Engineer: The target is the terminase small subunit from Mannheimia.

Target sequence: MPRIRTETLTEKQEAFCIAYLECGNILKAYQSVNTGSMKPHSMRARASEMMNDYRVFNELKQLIRARKAKGERLPKFRKGSLMAEWLESNNLKNDP

Starting nanobody, numbered sequentially along the chain: EVQLVESGGGLVQAGGSLRLSCVASGIDISNELLAWYRQPPGNERDWVATIFRSTLIYADSVKGRFTVSRDNAKNTLYLQMNSLEPEDTATYYCWDGDYDIWGQGTLVTVSS

Structure prediction before any mutation:
Amino acid sequence: MPRIRTETLTEKQEAFCIAYLECGNILKAYQSVNTGSMKPHSMRARASEMMNDYRVFNELKQLIRARKAKGERLPKFRKGSLMAEWLESNNLKNDP
Amino acid sequence: EVQLVESGGGLVQAGGSLRLSCVASGIDISNELLAWYRQPPGNERDWVATIFRSTLIYADSVKGRFTVSRDNAKNTLYLQMNSLEPEDTATYYCWDGDYDIWGQGTLVTVSS
Repeated sequence: MPRIRTETLTEKQEAFCIAYLECGNILKAYQSVNTGSMKPHSMRARASEMMNDYRVFNELKQLIRARKAKGERLPKFRKGSLMAEWLESNNLKNDP
Repeated sequence: EVQLVESGGGLVQAGGSLRLSCVASGIDISNELLAWYRQPPGNERDWVATIFRSTLIYADSVKGRFTVSRDNAKNTLYLQMNSLEPEDTATYYCWDGDYDIWGQGTLVTVSS
């Protein structure tokens, strides 16, 4: 029988989403959930992979919309980043 | 109905090139967050590249070899794959991150 690809959000991915929405920094968020030792180049590559994982992006969308619905503020994301551009495109930025 | 359909996969020798296409229907992709993924045999899907507006982001394993692009007039996302290696063998999928939809995939096999 063909197996459907069922991929679920891991605990590490969930923790990354929470940390990223607290600090607005991909590398810092990844560092907070990474218990292993690795070289800085490898860490930046892994952090990018984490941020660009579809399960992570889907969770971030849900958390962001929930925070917006509660009137909560998001952290400042770096100008020109994927998250900053996506929030602007979807009218999900903080109110001035 | 929103659909994504990949094509362009096949058998290629190491060092070769392929261009994959992902044709969308039912949506206008011009402002969508789009990505390519690949699933090697027996493994989970790995992120390959993301395109959103002018932002292009690549996995470290494909930087300098793969290029993602978009043709809005044809409503099509592309992945140009150069300098292919056997470890690039996988089923390649396109993903629309705003709708959370996937294509059915196109198989790329890189022989040494």

All structures and outcomes here are computed, and none is measured by experiment.

The first mutant is I57R, in the binder's CDR2, where isoleucine rests against the target's L82. True or false: I57R is predicted to make the nanobody a weaker binder.

Analyst: True, much weaker. The mutant has no reliable placement on the target. Trading a compact hydrophobic side chain for a long, charged one may cost the fit with L82 in these surroundings. The starting design remains the running best.

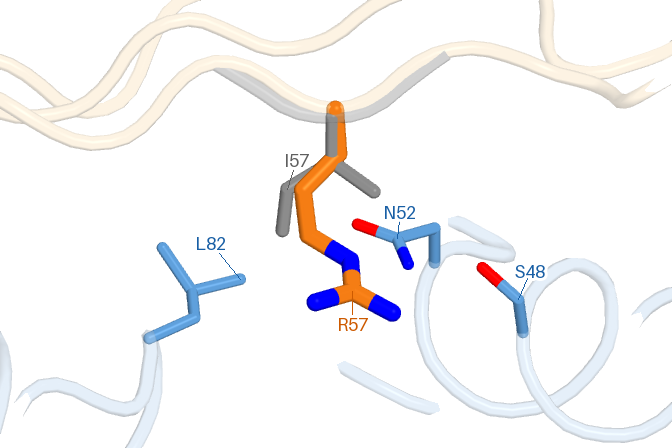
Binder mutation I57R overlaid on the earlier pose, with the old side chain gray, the new one orange, and target S48, N52 and L82 blue. These views use one predicted model apiece and draw its polar contacts as dashes; the discussion ignores those that don't recur across predictions.

Engineer: The binder's F52, also in CDR2, lies against target L82, E85, W86 and S89. Does F52I reduce predicted binding?

Analyst: Yes, sharply, and the binding arrangement becomes uncertain. The ring spans four residues of a target helix, and the smaller isoleucine probably cannot cover that surface unaided.

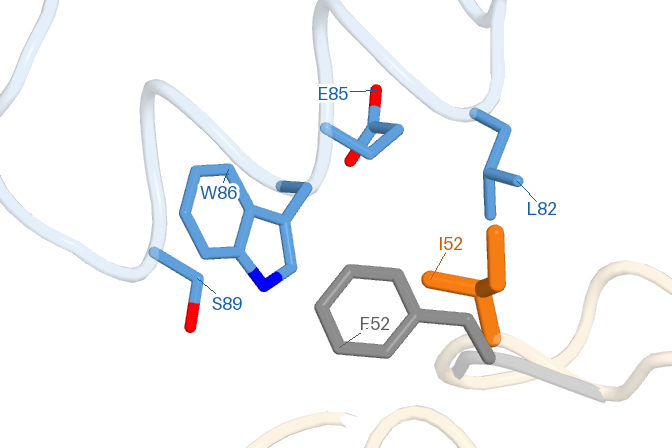
F52I overlaid on the earlier pose, beside target L82, E85, W86 and S89.

Engineer: L33W/F52I combines that with a CDR1 mutation. The binder's L33 touches target F57, L82 and W86. Is the pair tolerated without loss of predicted affinity?

Analyst: No, a great deal is lost, and no dependable complex emerges. F52I alone does the same, so all we learn is that a larger residue at binder position 33 does not rescue it.

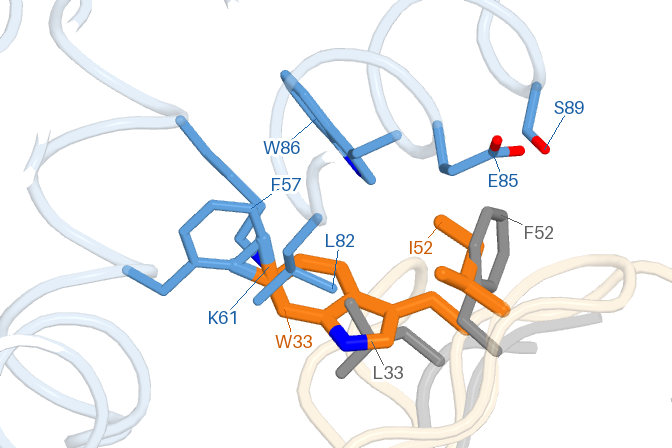
L33W/F52I with target F57, K61, L82, E85, W86 and S89.

Engineer: Take L33W by itself, replacing the leucine at that same hydrophobic patch. True or false: it weakens predicted binding.

Analyst: False, binding barely shifts. Tryptophan meets the same target residues, F57, L82 and W86. The binder's T55 gains contact with target L82 while its F52 loses it, which looks like an even exchange. We stay with the starting design.

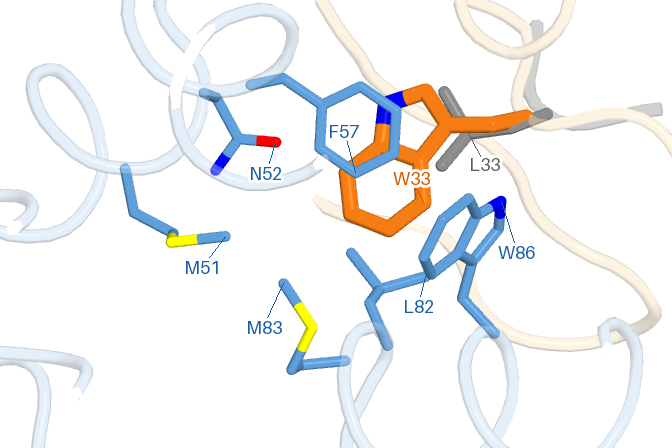
L33W among target residues including F57, L82 and W86.

Engineer: F52S/R53N changes the binder's phenylalanine on the target helix along with its neighbor R53, which leans on target S89. Does this reduce predicted binding?

Analyst: Yes, severely. The model cannot settle on a position for the nanobody. Two short polar residues probably leave too little surface against the helix, though their separate effects are unknown.

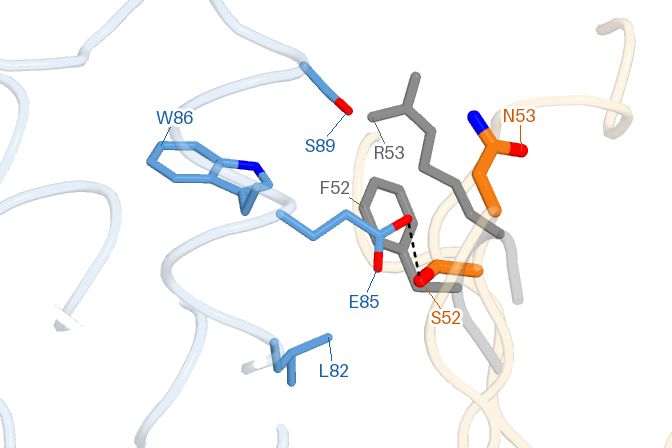
F52S/R53N beside target L82, E85, W86 and S89.

Engineer: In CDR3, the binder's D98 forms a hydrogen bond with target W86. Is D98Y tolerated without loss of predicted affinity?

Analyst: No, affinity falls. Tyrosine only grazes target K61, W86 and N90, and the hydrogen bond is gone. A short carboxylate is a good partner for a tryptophan's ring NH, and the added bulk seems to offer little in its place.

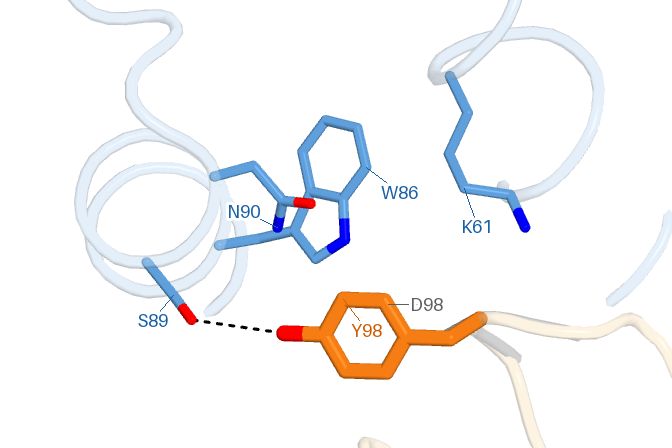
D98Y near target K61, W86, S89 and N90.

Engineer: R53Y replaces just the binder arginine that touches target S89. True or false: the nanobody is expected to bind more weakly.

Analyst: True, and by a wide margin, with no trustworthy pose. That one contact hardly explains so large a drop. The target's acidic E85 is nearby, so the loss of positive charge may matter.

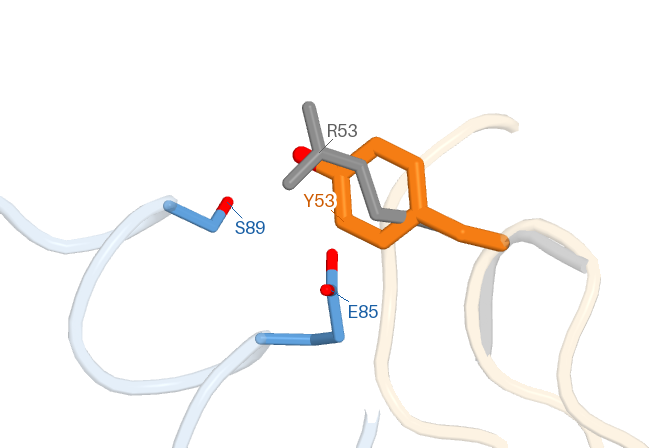
R53Y overlaid on the earlier pose, near target E85 and S89.

Engineer: F52L/R53Y pairs that tyrosine with leucine in place of the binder's ring over target L82, E85, W86 and S89. Does it reduce predicted binding?

Analyst: Yes, greatly, and the docking is again unresolved. R53Y is enough for such a loss, so we cannot judge the leucine beyond saying that it does not compensate.

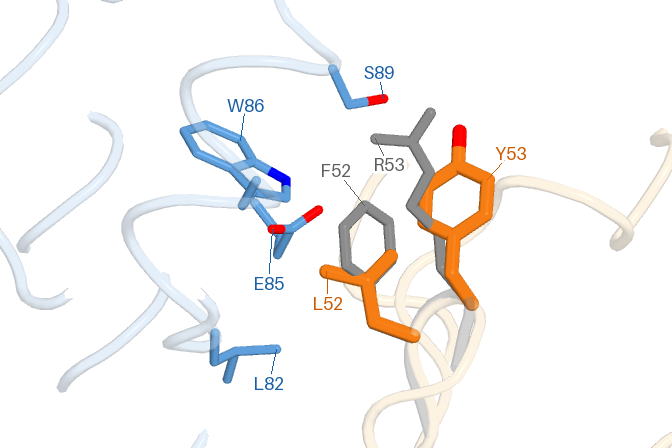
F52L/R53Y overlaid on the earlier pose, with target L82, E85, W86 and S89.

Engineer: F52I/I57R changes two CDR2 residues that both touch target L82, the phenylalanine also reaching E85, W86 and S89. Is the combination tolerated without loss of predicted affinity?

Analyst: Yes, and affinity even improves, although each mutation alone is very damaging. The binder's I52 sits against target E85 and W86, while its R57 keeps contact with L82 and hydrogen-bonds to the backbone of G80. Elsewhere, binder R53 reaches target E85, binder D98 bonds to N90, and the backbone of binder N31 bonds to S89. Binder L33 loses target L82, and binder D60 loses A45.

The smaller residue at 52 may let the loop settle where arginine can anchor it. The gain belongs to the pair, and F52I/I57R becomes the running best.

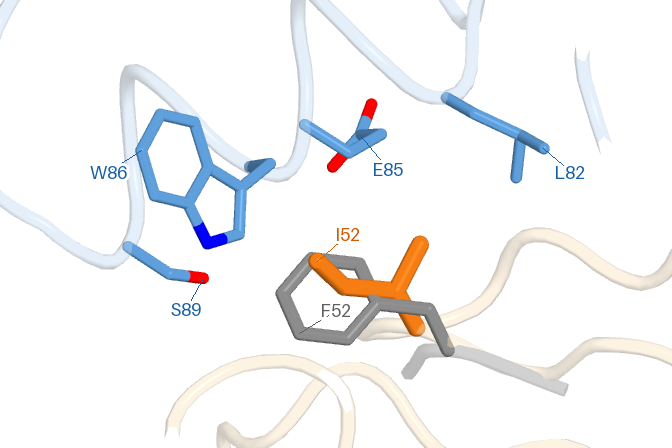
The F52I mutation of this pair, with target L82, E85, W86 and S89.

Engineer: On that background comes L33W/T50L. Binder L33 now touches target F57 and W86, while binder T50, in CDR2, hydrogen-bonds to target N52 and contacts L82. True or false: the pair weakens predicted binding.

Analyst: True, drastically, leaving no credible binding mode. Leucine cannot make threonine's hydrogen bond, and two enlarged side chains may crowd each other near target L82. This mutant cannot separate those causes.

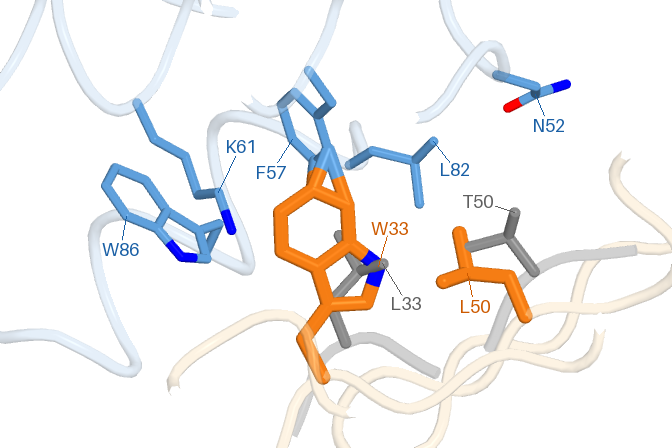
L33W/T50L with target N52, F57, K61, L82 and W86.

Engineer: T50V changes only the binder threonine that meets target N52 and L82. Does it reduce predicted binding?

Analyst: Yes, it reduces it. Valine keeps the contact with L82 but makes no bond to N52. Because the two side chains have nearly the same shape, the hydroxyl is very likely what matters. The running best keeps its threonine.

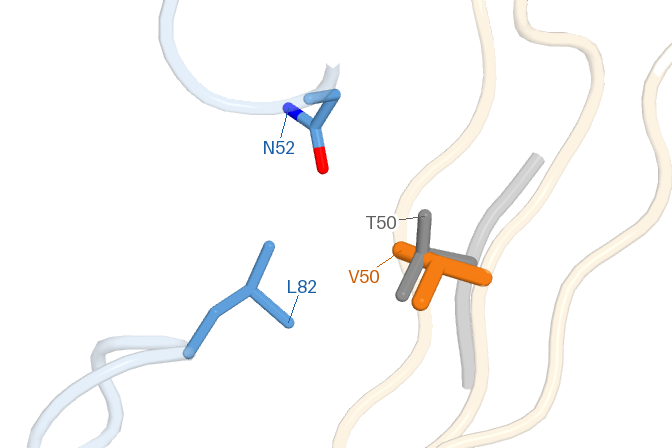
T50V beside target N52 and L82.

Engineer: The binder's L56 is in CDR2 but has no lasting contact with the target. Is L56T tolerated without loss of predicted affinity?

Analyst: Yes, with affinity about unchanged. Threonine stays clear of the target too. The backbone bond from binder N31 to target S89 disappears at little apparent cost, suggesting that it is dispensable. With nothing gained, L56T is not carried forward.

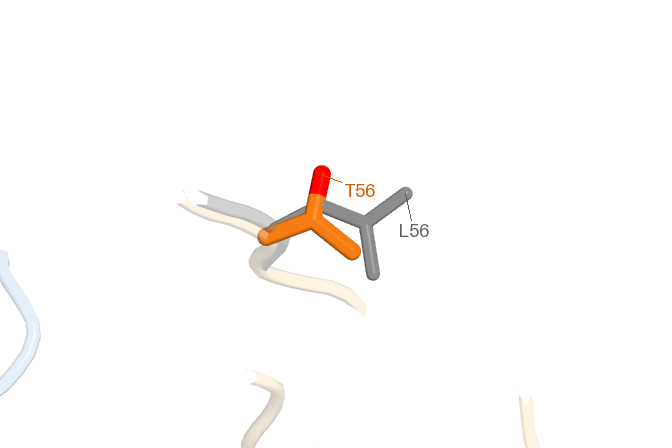
L56T, with no target residue close enough to be drawn.

Engineer: The binder's I101, in CDR3, also has no consistent contact. True or false: I101N makes for a weaker binder in the predictions.

Analyst: False, it becomes a stronger one. Asparagine forms no stable contact either, so the contacts do not explain the gain. A polar residue might suit the loop's shape or exposure better, but that is a guess. I101N joins F52I/I57R in the running best.

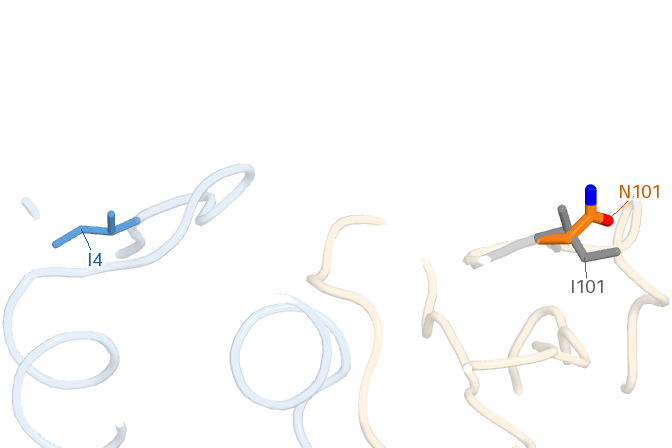
I101N, with target I4 nearby.

Engineer: Now L33W goes into this running best, where the binder's leucine touches target F57 and W86. Does it reduce predicted binding?

Analyst: No, it increases it. Tryptophan keeps both contacts and extends to target L82. Binder I52 and T55 also gain contact with L82, and binder W95 with target N58, although T55 gives up a hydrogen bond to the backbone of target G80.

The same mutation is neutral in the starting design. Plausibly the large ring now fills room left by the smaller residue at binder position 52. L33W is added to the running best.

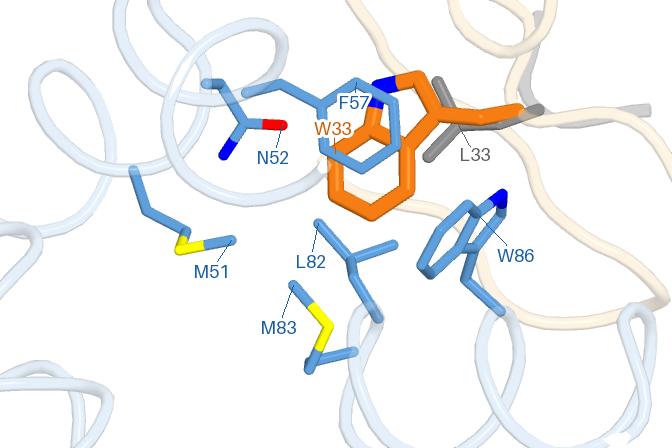
L33W in the updated binder, among target residues including F57, L82 and W86.

Engineer: The binder's T55, in CDR2, now lies against target L82. Is T55R tolerated without loss of predicted affinity?

Analyst: No, the loss is large, and the nanobody has no well-defined position. Binder residues 33, 50, 52 and 57 already surround target L82, so a long arginine may not fit. It would also add positive charge close to the binder's R53 and R57.

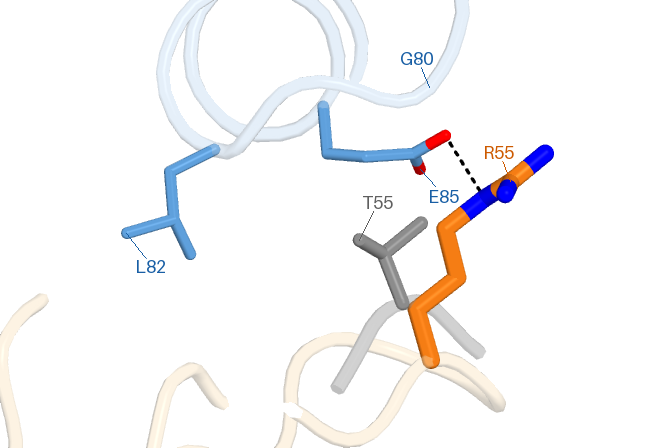
T55R near target G80, L82 and E85.

Engineer: In CDR3, the binder's D100 touches target N58 and hydrogen-bonds to it. True or false: D100M weakens predicted binding.

Analyst: True, substantially. Methionine holds no steady contact, and the nanobody shifts on the target. Binder Y37 loses its bond to the backbone of target Y54, binder G97 loses its bond to K61, and binder R53 leaves E85. New contacts, from binder N31 to target S89 and N90 and from the backbone of binder W33 to K61, do not make up for this. The aspartate's bond seems to help keep the whole interface aligned.

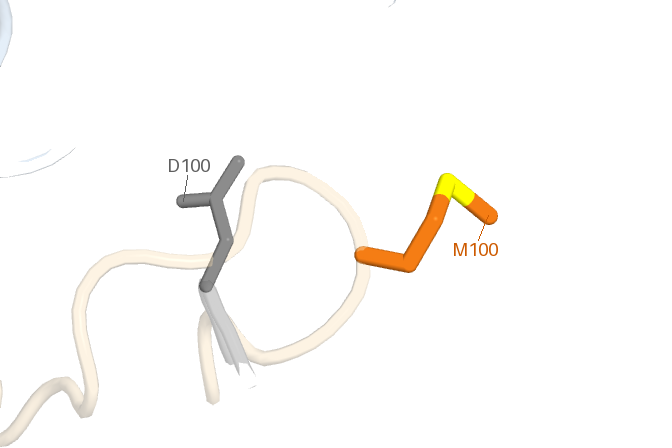
D100M, with the previous binder overlaid on the new pose and no target residue close enough to be drawn.

Engineer: The binder's R57 bonds to the backbone of target G80 and lies along L82. Does R57L reduce predicted binding?

Analyst: Yes, steeply, and no convincing pose remains. Leucine offers hydrophobic surface but cannot donate a side-chain hydrogen bond. This fits the earlier pattern, in which I52 fares badly with isoleucine at 57, and suggests that it depends on the arginine's anchor.

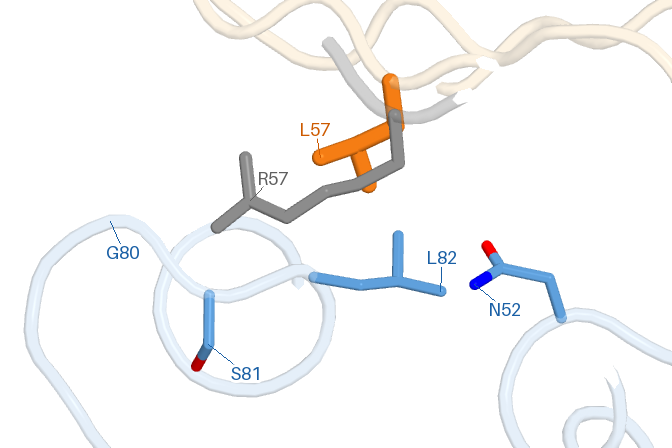
R57L with target N52, G80, S81 and L82.

Engineer: The binder's N31, in CDR1, only brushes target S89. Is N31R tolerated without loss of predicted affinity?

Analyst: Yes, affinity stays about level. Arginine rests against S89 and bonds to it through its own backbone. Extra contact at this edge apparently adds little, so the running best keeps N31.

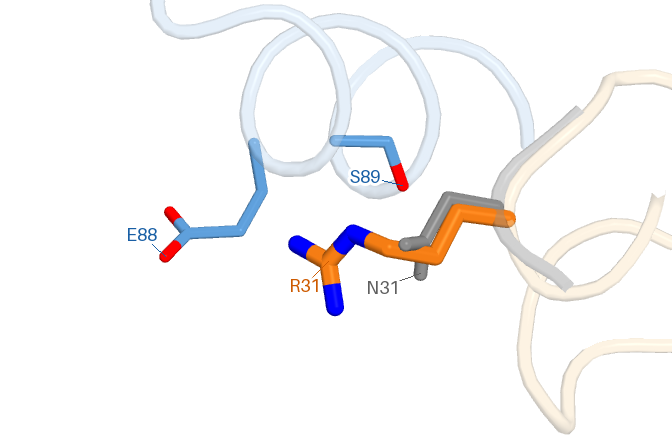
N31R beside target E88 and S89.

Engineer: The backbone of the binder's G97, in CDR3, hydrogen-bonds to target K61. True or false: G97F is predicted to weaken binding.

Analyst: True, very much so, and the model cannot place the mutant with any certainty. Glycine permits a close approach and unusual backbone angles. A phenyl ring may collide with the target near F57 or distort the loop.

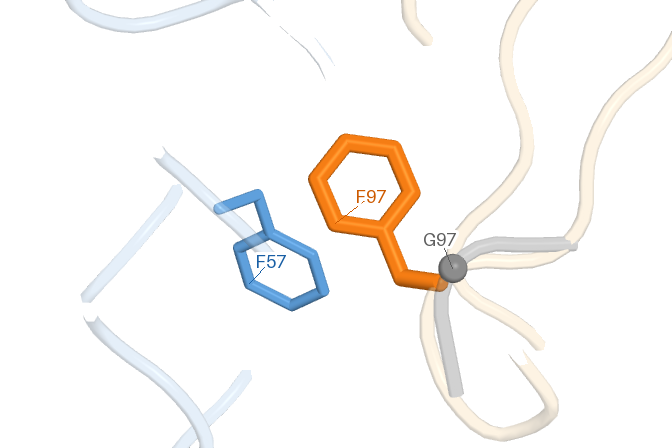
G97F overlaid on the earlier pose, near target F57.

Engineer: Which design is best overall?

Analyst: The one carrying L33W/F52I/I57R/I101N. It is predicted to bind far better than the starting nanobody, with a confidently modelled interface.

Final sequence: EVQLVESGGGLVQAGGSLRLSCVASGIDISNEWLAWYRQPPGNERDWVATIIRSTLRYADSVKGRFTVSRDNAKNTLYLQMNSLEPEDTATYYCWDGDYDNWGQGTLVTVSS

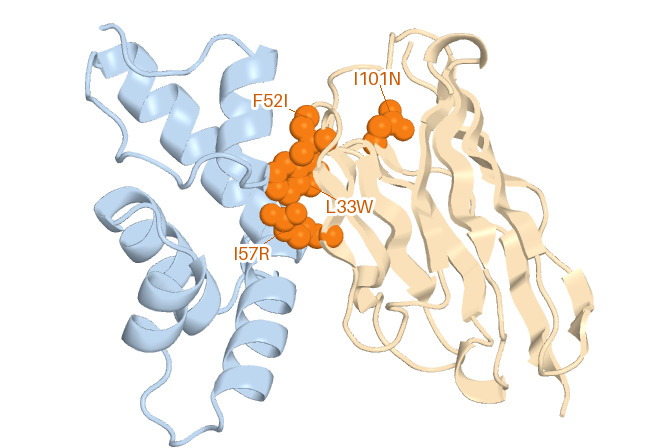
The whole final complex, with the target pale blue, the binder pale orange, and side chains that differ from the start as orange spheres.

Engineer: What does this target want from a binder?

Analyst: The predictions favor close hydrophobic coverage of target F57, L82 and W86, bordered by hydrogen bonds. The binder supplies a large aromatic at 33, a compact isoleucine at 52 and a small threonine at 55. I52 comes as a pair with R57, which reaches the backbone of target G80, and W33 helps only in the later background that includes that pair.

Around this core, they favor the hydroxyl of binder T50 for target N52, and the charge of binder R53, which ends up in a salt bridge with E85. In CDR3, they favor glycine at 97 to approach target K61, aspartate at 98 for W86 and N90, and aspartate at 100 for N58. Binder Y37, W95 and W102 meet target Y54, and binder W47 covers S48, E49 and N52, though no mutant tests these. Binder positions 31 and 56 each accept the one substitution tried, and asparagine is preferred to isoleucine at 101 for reasons the contacts do not reveal.

The predictions argue against bulk at binder positions 55 and 97, against hydrophobic or aromatic replacements for the polar anchors, and against changing 52 or 57 without considering the other.